# Mutations in a minibinder against a CHY-type domain-containing protein

The target was a CHY-type domain-containing protein from the Terrabacteria group.

Target sequence: MTRILGVRVDDRGRCVHYAGPHDVVANRCATCDGFFACHRCHDELTDHPFGRMRTDAAGSVLCGACGHVMGYREYSRSLGCPGCGHPFNPGCSLHAPLYFEL

Starting binder sequence: IPNVINALARAEKEIMRRQARRGISDGEIRRILRGLSTEELRQLYAAIRELIPAMEHLLRRGKRPSRRIEAEIRFLKRVLAVTRELLRERQ

This is the structural model for those sequences.
């Protein structure tokens, strides 16, 4: 499975900032190409602002529960991972401006 | 609980979709959010309150102004205000 970067990241992609049962989503930074557990992890680990992905780009979101990788459109249509069914945090839609160029 | 999660997520997606297409009015935001439970509104309010400072931090870390991020912050503040009003009405 692709490595999830972050601060005290567990085997499902939960980090020190967001460790709830549904916090399994990692987002790709378009600037450094890594998958980060959250925006705060990226801020702590890097020297650049989070590189927001285009909505038509592949490989933008990673499910930490199963390793399924998806684009914005597949991710935004789903209440949970299309690969394994793990539920996503319900607030995921509102966090999209942190991670995507809408 | 799953039905509550689904309703909040559906409302969020609809608001974001309308905003992206042509923009959304405060009246439209209110109509969509009015159907949510008090608990769903509290969850939404808390999420937006956390998100706004995160977006402001993203803007500050950039070396150049971003009108797109600024517009997104203004939009989130509108959703926050409508959510707050609906919660106040339920007290």
């Amino acid at each position: 499975m692709t490595r999830i970067l972050g601060v005290r990241v567990d085997d499902r992609g939960r980090c020190v900032h967001y460790a709830g049962p549904h916090d399994v989503v990692a987002n790709r930074c378009a600037t450094c190409d890594g998958f980060f557990a959250c925006h705060r992890c990226h801020d702590e680990l890097t020297d650049h602002p989070f590189g927001r992905m285009r909505t038509d780009a592949a490989g933008s979101v990673l499910c930490g529960a199963c390793g399924h990788v998806m684009g914005y459109r597949e991710y935004s249509r789903s209440l949970g991972c299309p690969g394994c069914g793990h539920p996503f945090n319900p607030g995921c839609s509102l966090h999209a401006p942190l991670y995507f160029e809408l | 609980i799953p039905n509550v999660i689904n309703a909040l997520a559906r409302a969020e997606k609809e608001i974001m979709r309308r905003q992206a297409r042509r923009g959304i009015s405060d009246g439209e935001i209110r109509r969509i959010l009015r159907g949510l439970s008090t608990e769903e509104l509290r969850q939404l309010y808390a999420a937006i309150r956390e998100l706004i400072p995160a977006m402001e931090h993203l803007l500050r870390r950039g070396k150049r102004p971003s009108r797109r991020i600024e517009a997104e912050i203004r939009f989130l503040k509108r959703v926050l205000a409508v959510t707050r009003e609906l919660l106040r009405e339920r007290q």

Nothing was measured experimentally; all structures and effects on binding were computed predictions.

## Trial 1: A54K

Ala54, in the binder's third helix, packed against target Leu98. When introduced, A54K was predicted to impair binding severely, and the starting design remained the reference. The variant could not be placed reliably on the target, perhaps because a long, charged side chain did not fit where a methyl group had.

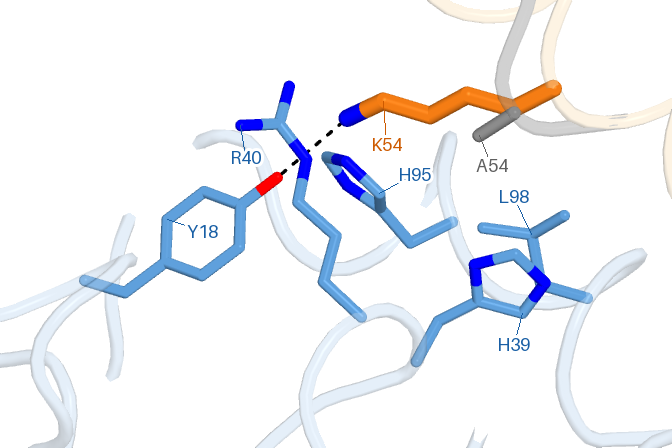
A54K near target Tyr18, His95 and Leu98, with the old side chain gray, the new one orange and target residues blue. Dashes in these pictures mark polar contacts in a single prediction; the discussion ignores those that don't recur across predictions.

## Trial 2: E12N

Glu12, in the binder's first helix, lay against target Leu94. With E12N, the computed verdict was a large improvement, making this variant the reference. Asn12 kept that contact, while binder Leu51 gained target Pro97 and binder Leu58 gained target Arg52, although other contacts lapsed. Removing a charge beside a hydrophobic residue probably helped.

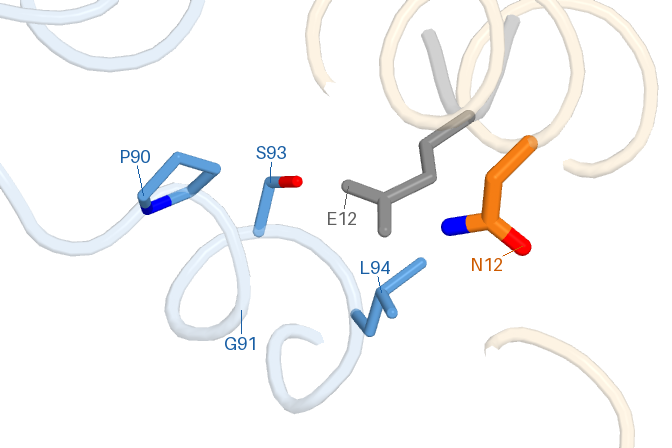
E12N beside target Pro90, Ser93 and Leu94.

## Trial 3: G62S+I69T

The binder's loop residue Gly62 grazed target Pro49, and its fourth-helix Ile69 rested on target Arg52. By the model's reckoning, G62S+I69T bound far more weakly than the reference and was discarded. Ser62 still grazed Pro49 and Thr69 hydrogen-bonded to Arg52, but binder Leu58 lost target Phe50. Reduced packing may have outweighed the new bond, though neither mutation was tested alone.

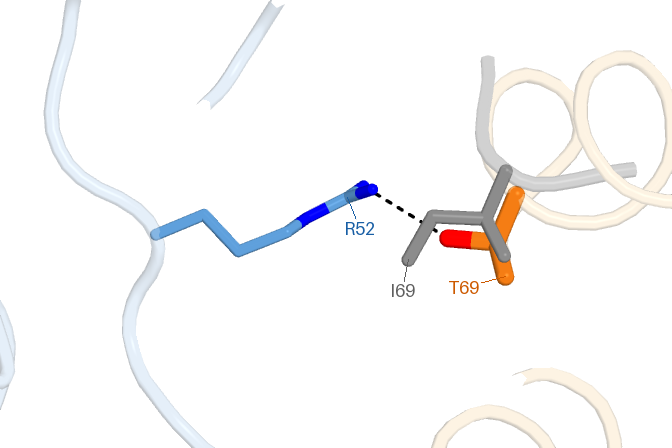
I69T beside target Arg52.

## Trial 4: R61N+G62E

Binder Arg61, in the third helix, formed a salt bridge with target Asp43 and hydrogen bonds to the target backbone at Thr46 and His48; neighboring Gly62 skimmed target Pro49. Introducing R61N+G62E sharply lowered predicted binding, so the reference stood. Asn61 made no lasting contact, Glu62 paired with target Arg52, and the binder shifted. The new salt bridge apparently could not replace the arginine's network.

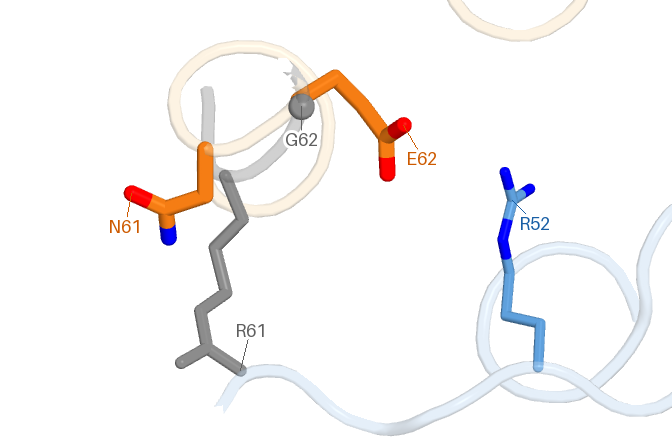
R61N+G62E near target Arg52, with the old binder superimposed on the new pose.

## Trial 5: I1P

The binder's N-terminal Ile1 had no stable contact with the target. In this background, I1P had essentially no effect on predicted binding and was not retained. Pro1 was equally unengaged, which probably explained the indifference.

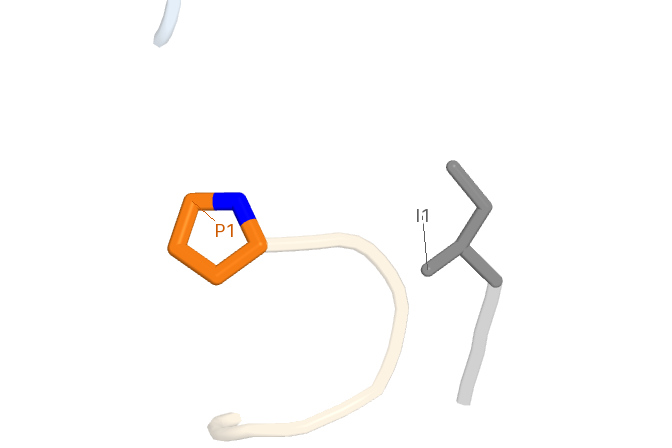
I1P, with the old binder overlaid on the new pose and no target residue near enough to draw.

## Trial 6: L51F

Leu51, in the binder's third helix, sat among target His95, Pro97 and Leu98. For L51F, the computed verdict was severe impairment, and leucine was kept. No reliable binding geometry emerged, suggesting that the site could not accommodate a rigid aromatic ring.

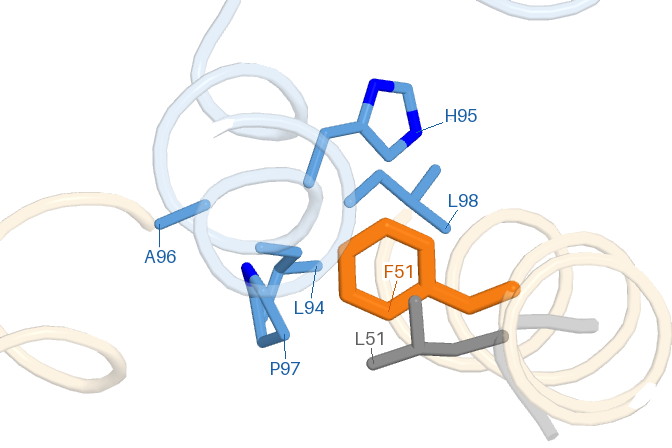
L51F among target Leu94, His95, Pro97 and Leu98.

## Trial 7: I5S+L58M

Ile5, in the binder's N-terminal loop, touched target Pro90, while its third-helix Leu58 met target Pro49, Phe50 and Arg52. The model rated I5S+L58M a stronger binder, and it became the reference. Ser5 only brushed Pro90, and Met58 lay against target Arg52 and Leu98. Binder Ile1 now reached target Tyr18, Asn89 and Gly91. A smaller residue at position 5 may have let the terminus settle, but the two contributions were not separated.

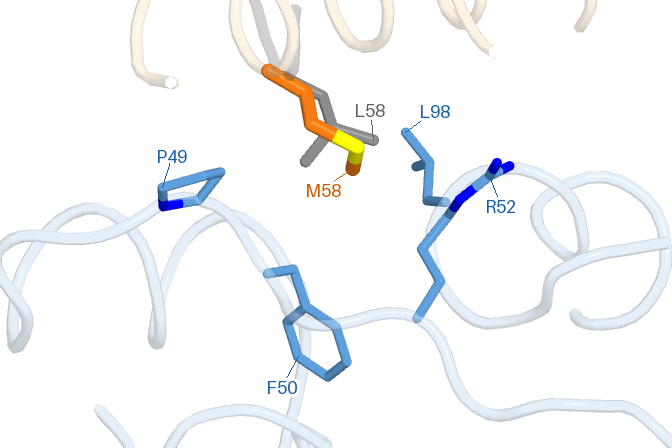
L58M near target Pro49, Phe50, Arg52 and Leu98.

## Trial 8: I1P

Binder Ile1 now contacted target Tyr18, Asn89, Gly91, Cys92 and His95, with a backbone hydrogen bond to Asn89. Introducing I1P raised predicted binding, and this variant became the reference. Pro1 kept all of these except His95, which binder Pro2 took up. Binder Asn3 also bonded to Asn89, and binder Val4 met target Leu94. Proline plausibly stiffened the terminus, a benefit available only when that segment lay on the target, as it had not in trial 5.

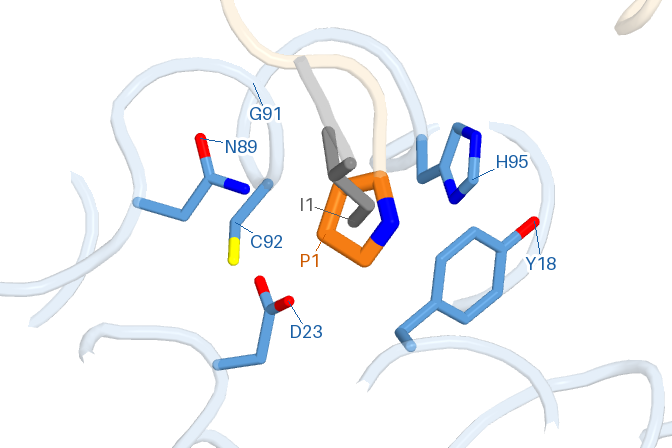
I1P among target Tyr18, Asn89, Gly91, Cys92 and His95.

## Trial 9: I48L

Ile48, in the binder's third helix, made no persistent target contact in the reference. When introduced, I48L left modelled binding about the same and was not adopted. Leu48 also stayed off the target, consistent with a conservative exchange outside the main contacts.

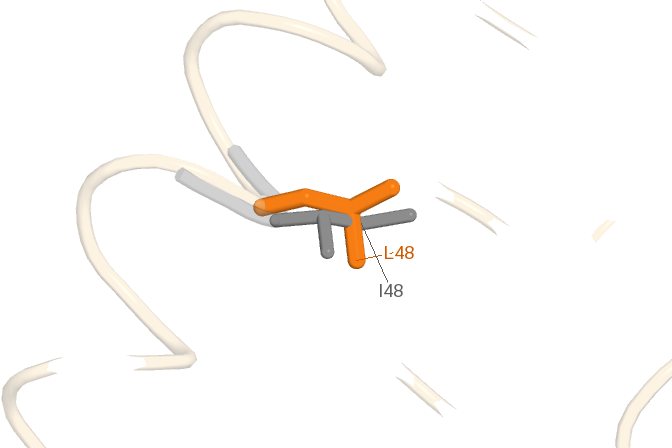
I48L, with no target residue close enough to show.

## Trial 10: G62A

Binder Gly62 lightly touched target Pro49. For G62A, the predicted verdict was no appreciable change, and glycine stayed. Ala62 made the same marginal contact. Glycine thus seemed dispensable, hinting that the accompanying mutations mattered in trials 3 and 4, although serine and glutamate might behave differently from alanine.

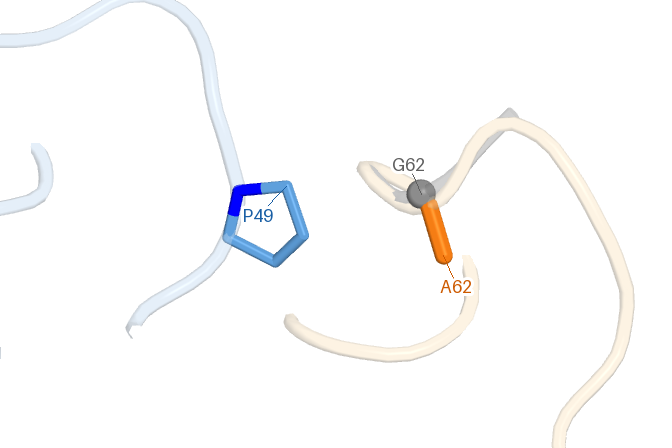
G62A beside target Pro49.

## Trial 11: P2E+M58V

Binder Pro2 packed against target Gly91 and His95, and binder Met58 against target Arg52 and Leu98. By the model's estimate, P2E+M58V was a far weaker binder than the reference and was dropped. Both new residues made only glancing contacts, and binder Pro1 lost target Tyr18 and Asn89. A loosened terminus, the shorter reach of valine, or both could have been responsible.

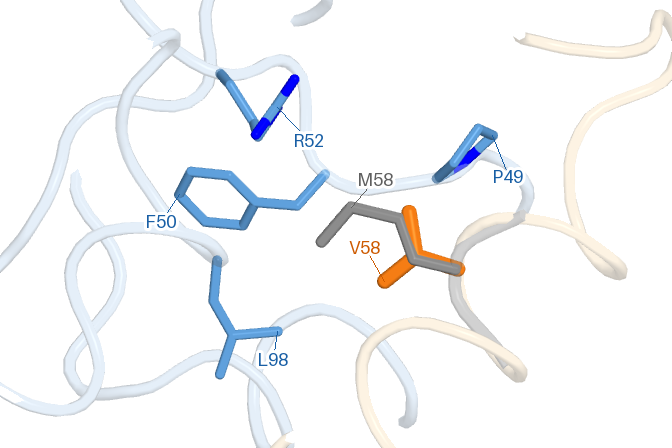
M58V near target Pro49, Phe50, Arg52 and Leu98.

## Trial 12: P1M+M58F

Binder Pro1 lay against target Tyr18, Asn89, Gly91 and Cys92, while binder Met58 spanned target Arg52 and Leu98. Introducing P1M+M58F greatly lowered computed binding, leaving the reference unchanged. Met1 retained most terminal contacts, and Phe58 met target Pro49, Phe50 and Leu98. However, binder Pro2, Asn3 and Leu8 lost contacts with target His95, Asn89 and Leu94, respectively. Either larger side chain might have disturbed the fit.

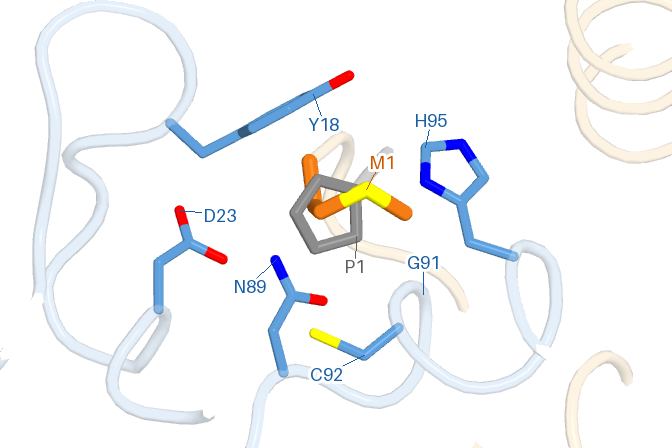
P1M among target Tyr18, Asn89, Cys92 and His95.

## Trial 13: P1G

Binder Pro1 combined packing around target Tyr18 with a backbone hydrogen bond to target Asn89. Placed in this binder, P1G was predicted to impair binding and was rejected. Gly1 bonded through its backbone to target Asp23 and Asn89, but the packing disappeared. Hydrogen bonds alone apparently could not replace the ring's surface and rigidity.

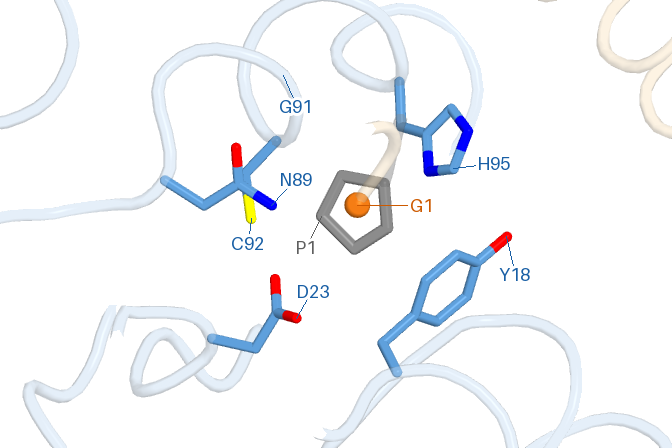
P1G near target Tyr18, Asp23 and Asn89.

## Trial 14: L76F

Leu76, in the binder's fourth helix, had no consistent target contact. With L76F, the computed verdict was essentially no change, and the reference was retained. Phe76 reached target Pro97, while binder Met55 lost target Leu98, so gains and losses may have cancelled.

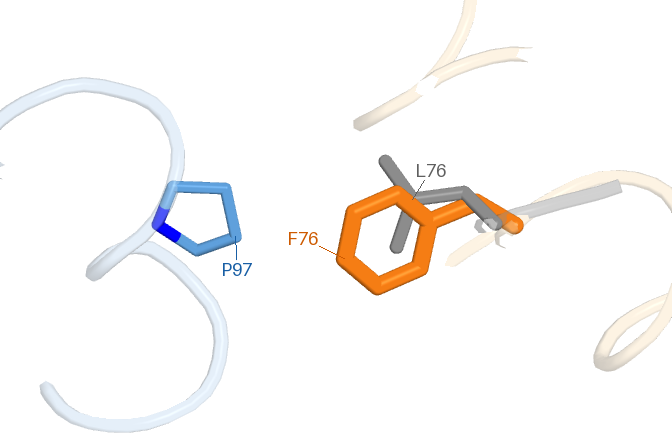
L76F beside target Pro97.

## Trial 15: S5V+L51I

Binder Ser5 brushed target Pro90, and binder Leu51 rested on target Pro97 and Leu98. The model judged S5V+L51I a weaker binder than the reference, and it was set aside. Val5 had no stable contact, Ile51 exchanged Pro97 for target His95, and binder Pro1 lost target Tyr18 and Asn89. The terminus had also been detached with Ile5, suggesting that branching at position 5 hindered it, but L51I could also have contributed.

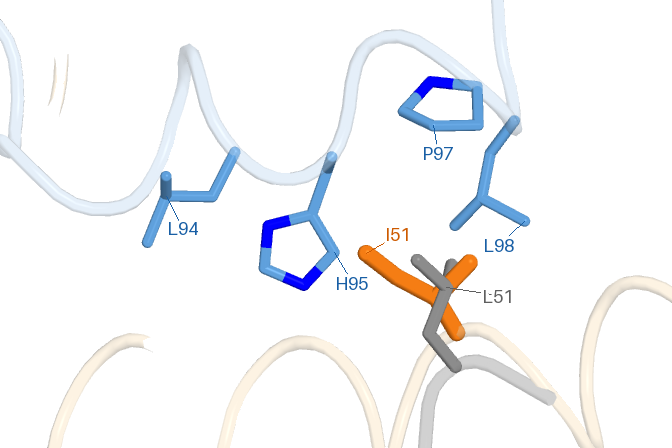
L51I among target Leu94, His95, Pro97 and Leu98.

## Trial 16: N12A

Binder Asn12 packed against target Leu94. Introducing N12A left predicted binding intact, and asparagine was kept. Ala12 scarcely reached Leu94, while binder Asn6 and Ala9 gained target Leu79. The benefit in trial 2 therefore probably came from removing glutamate rather than from anything specific to asparagine.

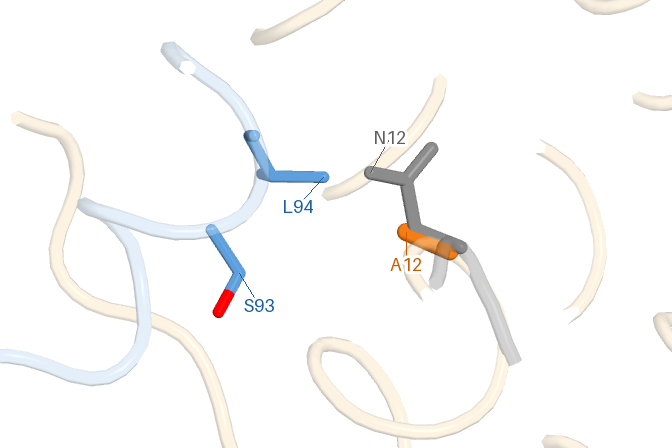
N12A beside target Ser93 and Leu94.

## The final design and the target's preferences

The best design was that of trial 8, carrying I1P+I5S+E12N+L58M. It was predicted to bind far better than the start, with a confidently modelled interface.

Final binder sequence: PPNVSNALARANKEIMRRQARRGISDGEIRRILRGLSTEELRQLYAAIRELIPAMEHMLRRGKRPSRRIEAEIRFLKRVLAVTRELLRERQ

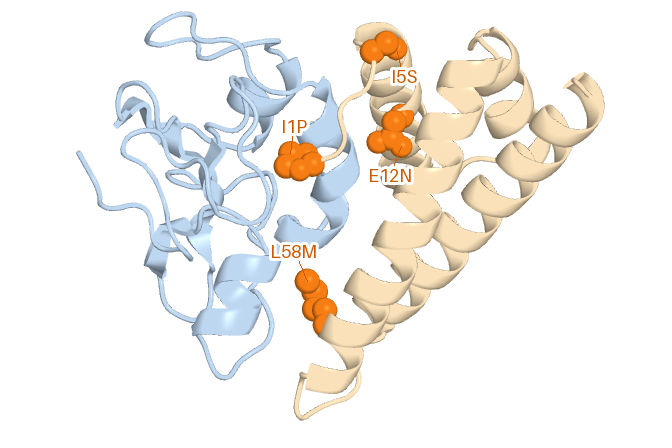
The final complex, with the target pale blue, the binder pale orange and side chains differing from the start as orange spheres.

The predictions favored a close hydrophobic fit over target Leu94, Pro97 and Leu98. On the binder, this meant leucine at 51, methionine at 55 and 58, a small residue at 54, and an uncharged asparagine or alanine at 12. They also favored a proline-led N-terminus against target Tyr18 and Asn89, accompanied by binder Pro2 and Ser5, and binder Arg61 engaging target Asp43 and the nearby backbone. The preferences at 2, 5, 58 and 61 rested on paired mutations, and that at 55 on contacts alone.

The predictions disfavored lysine at binder position 54, phenylalanine at 51, glutamate at 12 and glycine at 1, along with combinations that loosened the N-terminus or removed Arg61. The single substitutions tried at 48, 62 and 76 were tolerated but offered no predicted gain.